Mutating a minibinder against a Rhodobacterales NUDIX domain protein

The target, a NUDIX domain protein from Rhodobacterales (possibly one domain of it): MNNSEDKAHRQQQAAALCLKHRKGKLSVLMITSRKTKRWILPKGWLEEDKTEAEVALMEAWEEAGVIADPTSPALIGSYHYVKRLRGAQEVPLEVNVYRIAPCTLAKRYPEKKQRQRKWVSLKKAAKMVDEQSLKRLLLAQIESDEGNAGN

The starting 91-residue minibinder: MKRRKLKLDKRFPNLIKFLKDVLANYDLDDMVEDIYVIVPEDADPEDGQIIVEFKLKNGETVTQNGFSFAYLAVFMSKEEREELLRALEEL

The target site comprised the helical residues Glu54, Leu57, Met58 and Trp61, with loop residues Asp49, Lys50, Ile67, Ala68, Pro70, Ala106, Lys107, Arg108 and Pro110. All structures and binding effects here came from a prediction model, so they are plausible estimates and were never measured. Every mutation was in the binder, and each candidate was compared with the parent, meaning the best design up to that point.

The first candidate, p.Lys20Arg with p.Val22Leu, was a better predicted binder than the starting design. Both positions lay in the binder's first helix. Val22 had only grazed target Trp61, whereas leucine packed against it, and position 20 had no stable target contact as lysine or arginine. Leucine's longer reach toward the indole ring was the likelier explanation, though the mutations were not separated. Both were carried forward.

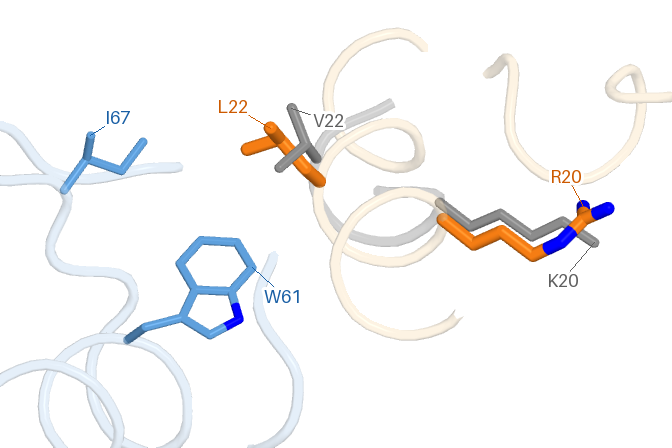
Binder p.Val22Leu and p.Lys20Arg with target Trp61 and Ile67; old side chains are gray, new ones orange and target residues blue. The close-ups each come from a single predicted structure, whose polar contacts are dashed; only those that persist from model to model count as bonds in the text.

Next came p.Leu23Ala in the first helix and p.Ala43Ser in a loop, together predicted to boost binding. Neither position held a steady contact with the target before or after. Elsewhere, the salt bridge to target Arg108 passed from binder Asp27 to Asp29, hinting at a small loop adjustment, but the contacts did not really explain the gain. This candidate became the parent.

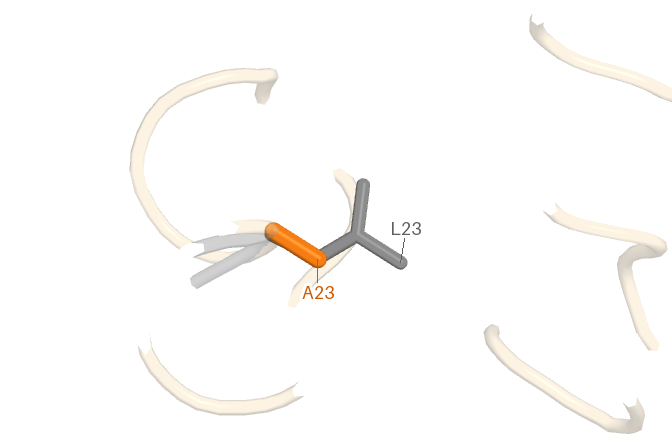
Binder p.Leu23Ala, with no target residue near enough to be drawn.

The pairing of p.Leu22Ile and p.Asn25Glu was far inferior by the score. Isoleucine, beta-branched like valine, only brushed target Trp61. Glu25 kept asparagine's hydrogen bonds to the backbone of target Lys107 and Arg108, but its packing moved from Ala106 and Arg108 to Ala106 and Lys107. Binder Ala70 also left target Pro70. Binder Asp21 gained contact with Trp61 and Asp27 with Arg108, yet the disturbed packing apparently counted for more.

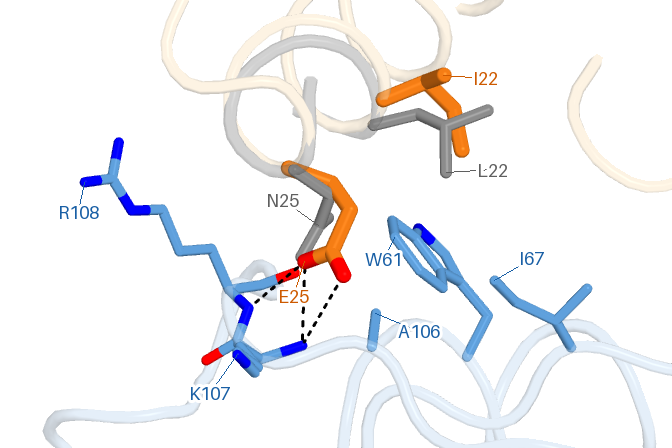
Binder p.Asn25Glu and p.Leu22Ile with target Trp61, Ile67, Ala106, Lys107 and Arg108.

With p.Ala70Leu and p.Arg81Lys, predicted binding was essentially unchanged, and the parent stayed. Leu70, in the second helix, rested on target Pro70 as alanine had. In the third helix, Arg81 had formed a salt bridge with target Glu54 and a hydrogen bond to the Asp49 backbone, despite the nearby positive Lys50. Lysine merely grazed Asp49. Either retaining the charge was enough, or the larger Leu70 offset a loss.

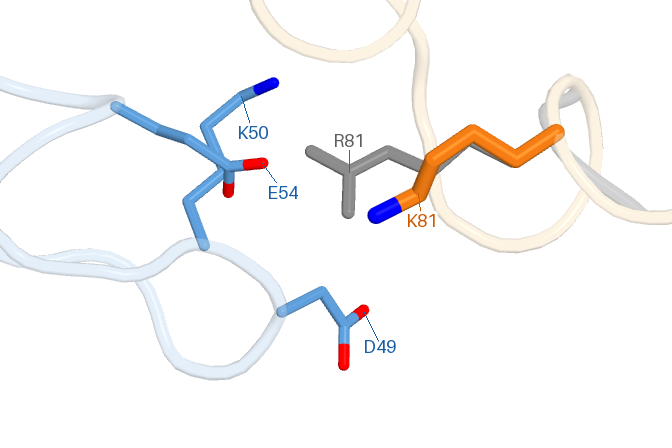
Binder p.Arg81Lys with target Asp49, Lys50 and Glu54.

Combining p.Asp21Phe with p.Leu84Phe gave a poorer predicted binder. Asp21 had lain against target Pro110, and phenylalanine extended that contact to Trp61 and Tyr109. Position 84, in the third helix, had no lasting target contact either way. The wider aromatic contact did not explain the decline, which might have come from losing an acid near the basic target loop or from crowding within the binder.

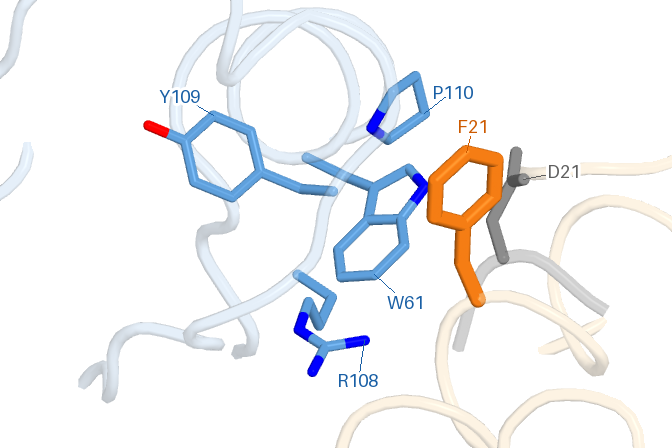
Binder p.Asp21Phe with target Trp61, Arg108, Tyr109 and Pro110.

The candidate carrying p.Ser68Ala and p.Phe75Leu was predicted to destabilize the complex severely. It could not be placed on the target with confidence, so no new contacts could be read. In the parent, loop residue Ser68 only skimmed target Pro70, while Phe75 in the second helix packed against Met58 and Trp61. Losing a flat ring that suited both methionine and tryptophan was the more plausible cause.

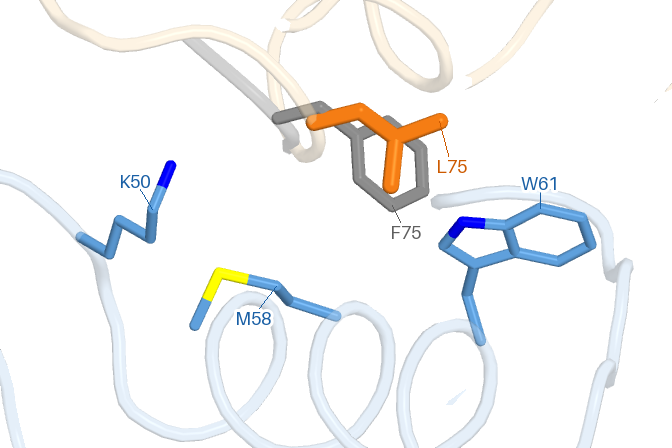
Binder p.Phe75Leu with target Lys50, Met58 and Trp61.

Introducing p.Ala70Ser and p.Phe75Tyr was predicted to diminish binding sharply. Tyr75 still met target Trp61 but no longer Met58, Ser70 scarcely reached target Pro70, and binder Asp21 lost Pro110. Each mutation added a hydroxyl at a nonpolar contact, where shedding water can be costly, so either could have contributed.

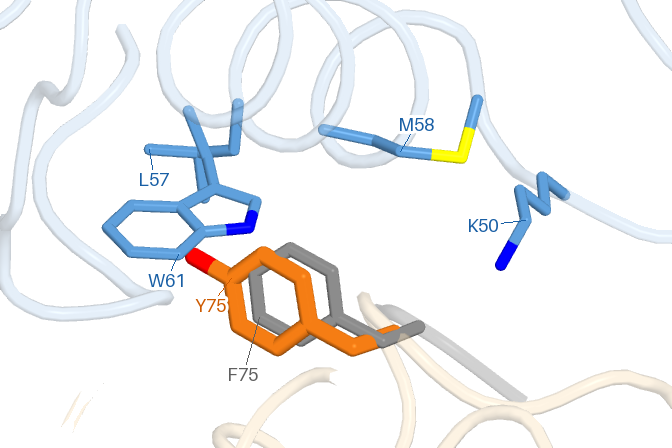
Binder p.Phe75Tyr with target Lys50, Leu57, Met58 and Trp61.

Another candidate joined p.Asp21Phe to p.Tyr71Ile and was a much poorer predicted binder. Phe21 spread from target Pro110 onto Trp61, Arg108 and Tyr109, and Ile71 kept tyrosine's contact with Pro70. Binder Lys17 also reached Pro110. However, binder Leu22 came off Trp61, Ala70 off Pro70 and Val74 off Glu54. These scattered losses suggested that the new side chains had shifted how the binder's first two helices sat.

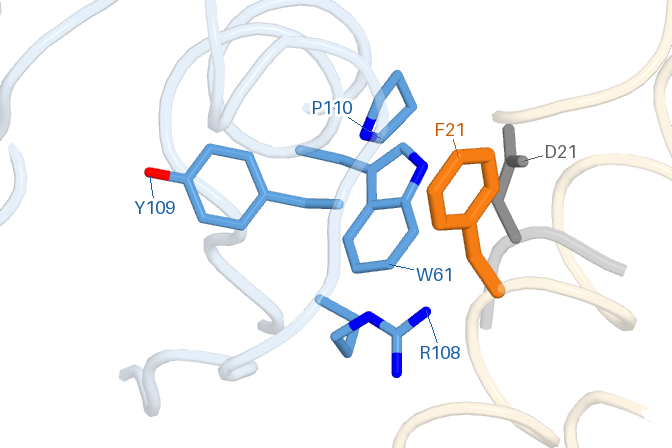
Binder p.Asp21Phe, from its pairing with p.Tyr71Ile, beside target Trp61, Arg108, Tyr109 and Pro110.

The mutations p.Val74Ile and p.Arg81His were together inferior by the score. Ile74, in the second helix, preserved valine's packing on target Glu54, Leu57 and Met58 and its backbone hydrogen bond to Lys50. Histidine, shorter than arginine and mostly neutral, kept none of the links to Asp49 and Glu54. That pointed toward position 81, without excluding a cost from the bulkier isoleucine.

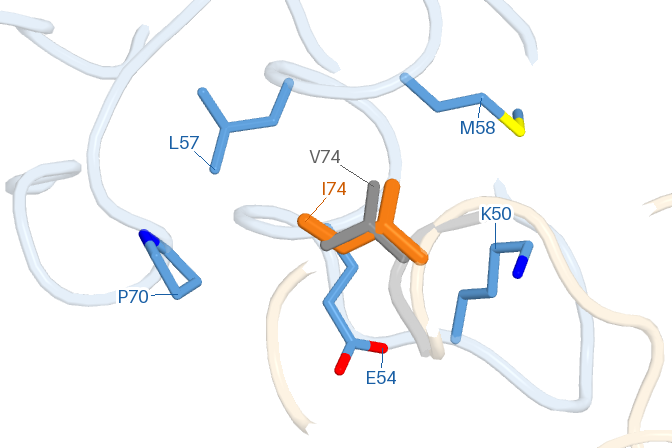
Binder p.Val74Ile with target Lys50, Glu54, Leu57, Met58 and Pro70.

Placing tryptophan at two positions, p.Asn25Trp and p.Ala70Trp, was predicted to greatly diminish binding. The model found no trustworthy arrangement of the complex. Asn25 had fitted against target Ala106 and Arg108 while hydrogen bonding to that loop's backbone, and Ala70 had sat on Pro70. An indole was probably too large for at least one of these spots.

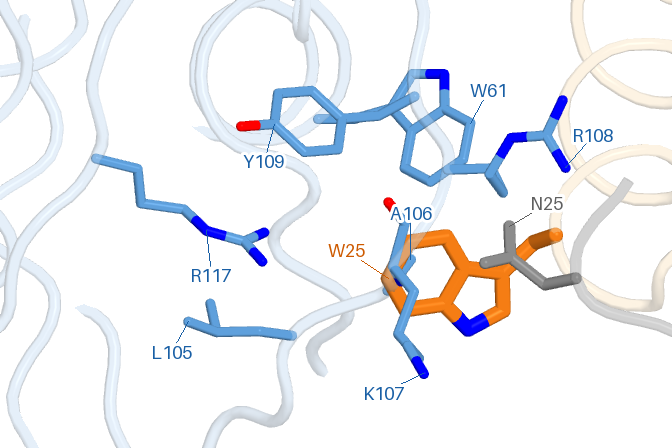
Binder p.Asn25Trp, overlaid on the parent's pose, with target Trp61 and the stretch from Leu105 to Tyr109.

For p.Ala24Tyr with p.Phe75Ile, the result was a far poorer predicted binder. Its position on the target was again uncertain. Ala24 in the first helix had packed against target Arg108, where tyrosine might not have fitted, and isoleucine could not supply Phe75's aromatic face to Met58 and Trp61. This echoed the leucine result at position 75, although neither replacement was tested alone.

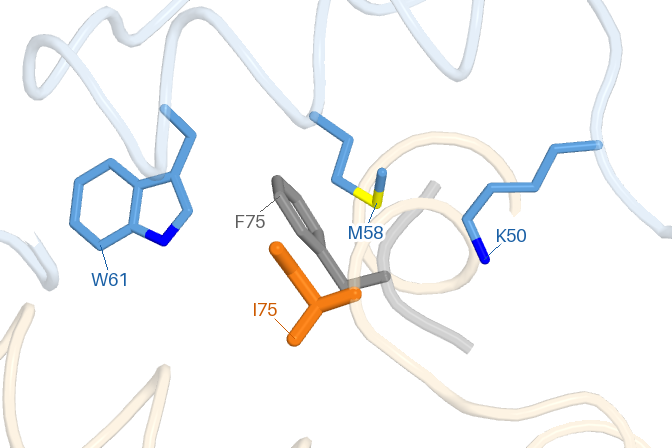
Binder p.Phe75Ile with target Lys50, Met58 and Trp61.

The combination of p.Leu22Phe and p.Arg81Gln was predicted to strongly destabilize the complex. Phe22 still lay on target Trp61, and binder Asp27 regained its salt bridge to Arg108, but neutral Gln81 had no steady contact with Asp49 or Glu54. Since lysine had been tolerated with little contact, the missing positive charge may have mattered more than any particular bond. The larger ring at 22 could also have played a part.

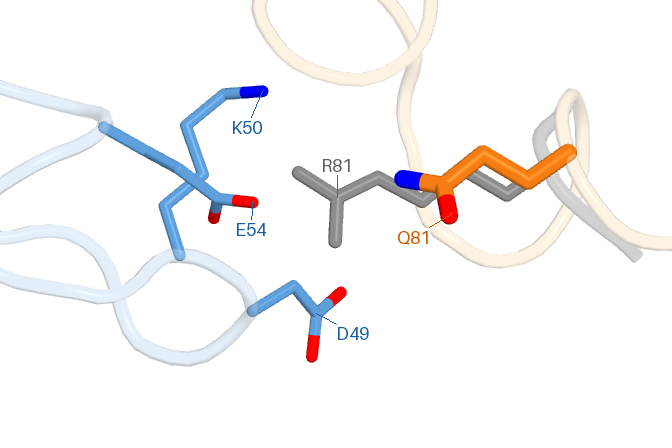
Binder p.Arg81Gln with target Asp49, Lys50 and Glu54.

A candidate with p.Phe18Tyr and p.Ala70Gln came out inferior by the score. Tyr18 in the first helix stayed on target Trp61 and Gln70 stayed on target Pro70, so the contacts offered no clear reason. Both mutations brought polar groups to nonpolar rings, which may have been unfavorable.

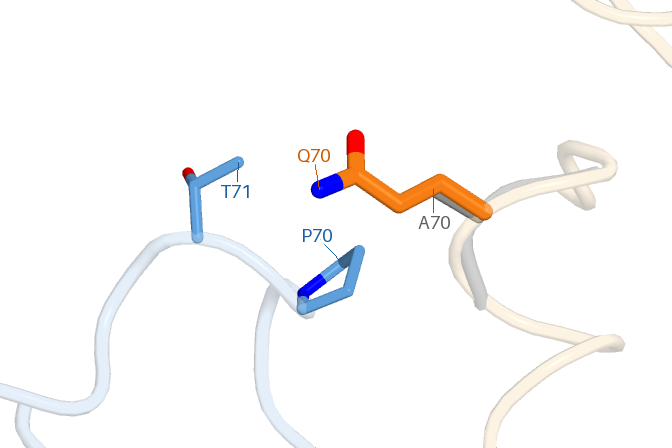
Binder p.Ala70Gln with target Pro70 and Thr71.

Pairing p.Leu22Phe with p.Asn25Ser was predicted to diminish binding. This time Phe22 made only glancing contact with target Trp61 and Ile67. Serine, presumably too short, lost the hydrogen bonds to the target's Lys107 and Arg108 backbone and hardly met Ala106 or Arg108. Binder Ala24 also left Arg108, and the return of the Asp27 salt bridge did not make up the difference.

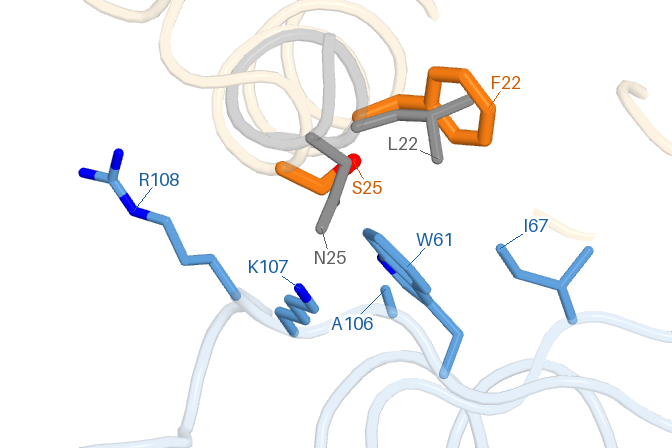
Binder p.Asn25Ser and p.Leu22Phe with target Trp61, Ile67, Ala106, Lys107 and Arg108.

With p.Leu22Met and p.Lys78Asp, the candidate was about level with the parent by the score and did not replace it. Flexible Met22 kept the packing on target Trp61 and also reached Ile67. Asp78, in the third helix, retained lysine's packing and backbone hydrogen bond with target Asp49, although it put like charges close together. A backbone bond can survive a charge reversal, but a gain at 22 might also have masked some repulsion.

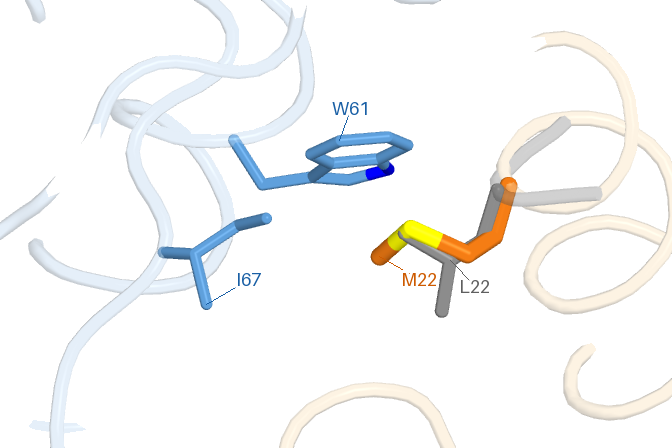
Binder p.Leu22Met with target Trp61 and Ile67.

The best design overall was the second candidate, carrying p.Lys20Arg, p.Val22Leu, p.Leu23Ala and p.Ala43Ser. It was a far better predicted binder than the starting design, with a confidently modelled interface.

Its sequence: MKRRKLKLDKRFPNLIKFLRDLAANYDLDDMVEDIYVIVPEDSDPEDGQIIVEFKLKNGETVTQNGFSFAYLAVFMSKEEREELLRALEEL

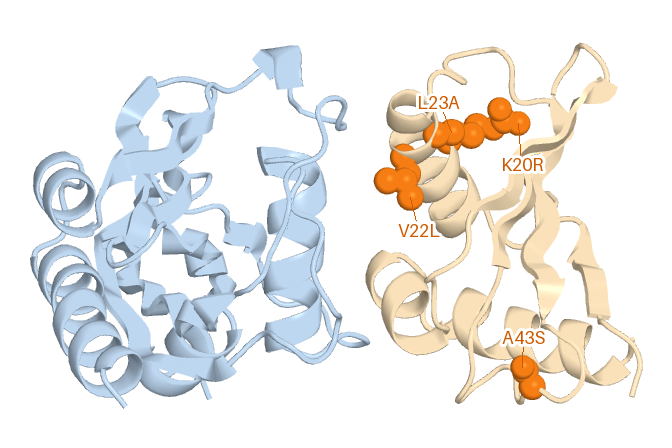
The whole final complex, with the target pale blue, the binder pale orange and side chains that differ from the start as orange spheres.

Bearing in mind that mutations always came in pairs, the predictions favored a nonpolar core around target Leu57, Met58 and Trp61, supplied by binder Phe18, Leu22, Val74 and Phe75. Position 75 did best as phenylalanine, with candidates bearing leucine, isoleucine or tyrosine all faring much worse. Position 22 suited leucine or methionine, while beta-branched residues barely reached Trp61. Against target Pro70, the predictions favored binder Tyr71 alongside alanine or leucine at 70.

At the edges, they favored binder Asn25 bonding to the target's Lys107 and Arg108 backbone, a small Ala24 and a loop aspartate at Arg108, and Asp21 beside Pro110. On the other side, they favored backbone hydrogen bonds from binder positions 74, 76 and 78 to target Lys50 and Asp49, and a positive residue at 81 near Asp49 and Glu54. They argued against neutral residues at 81, added polar groups at the nonpolar contacts, and bulky aromatics at 21, 24, 25 or 70.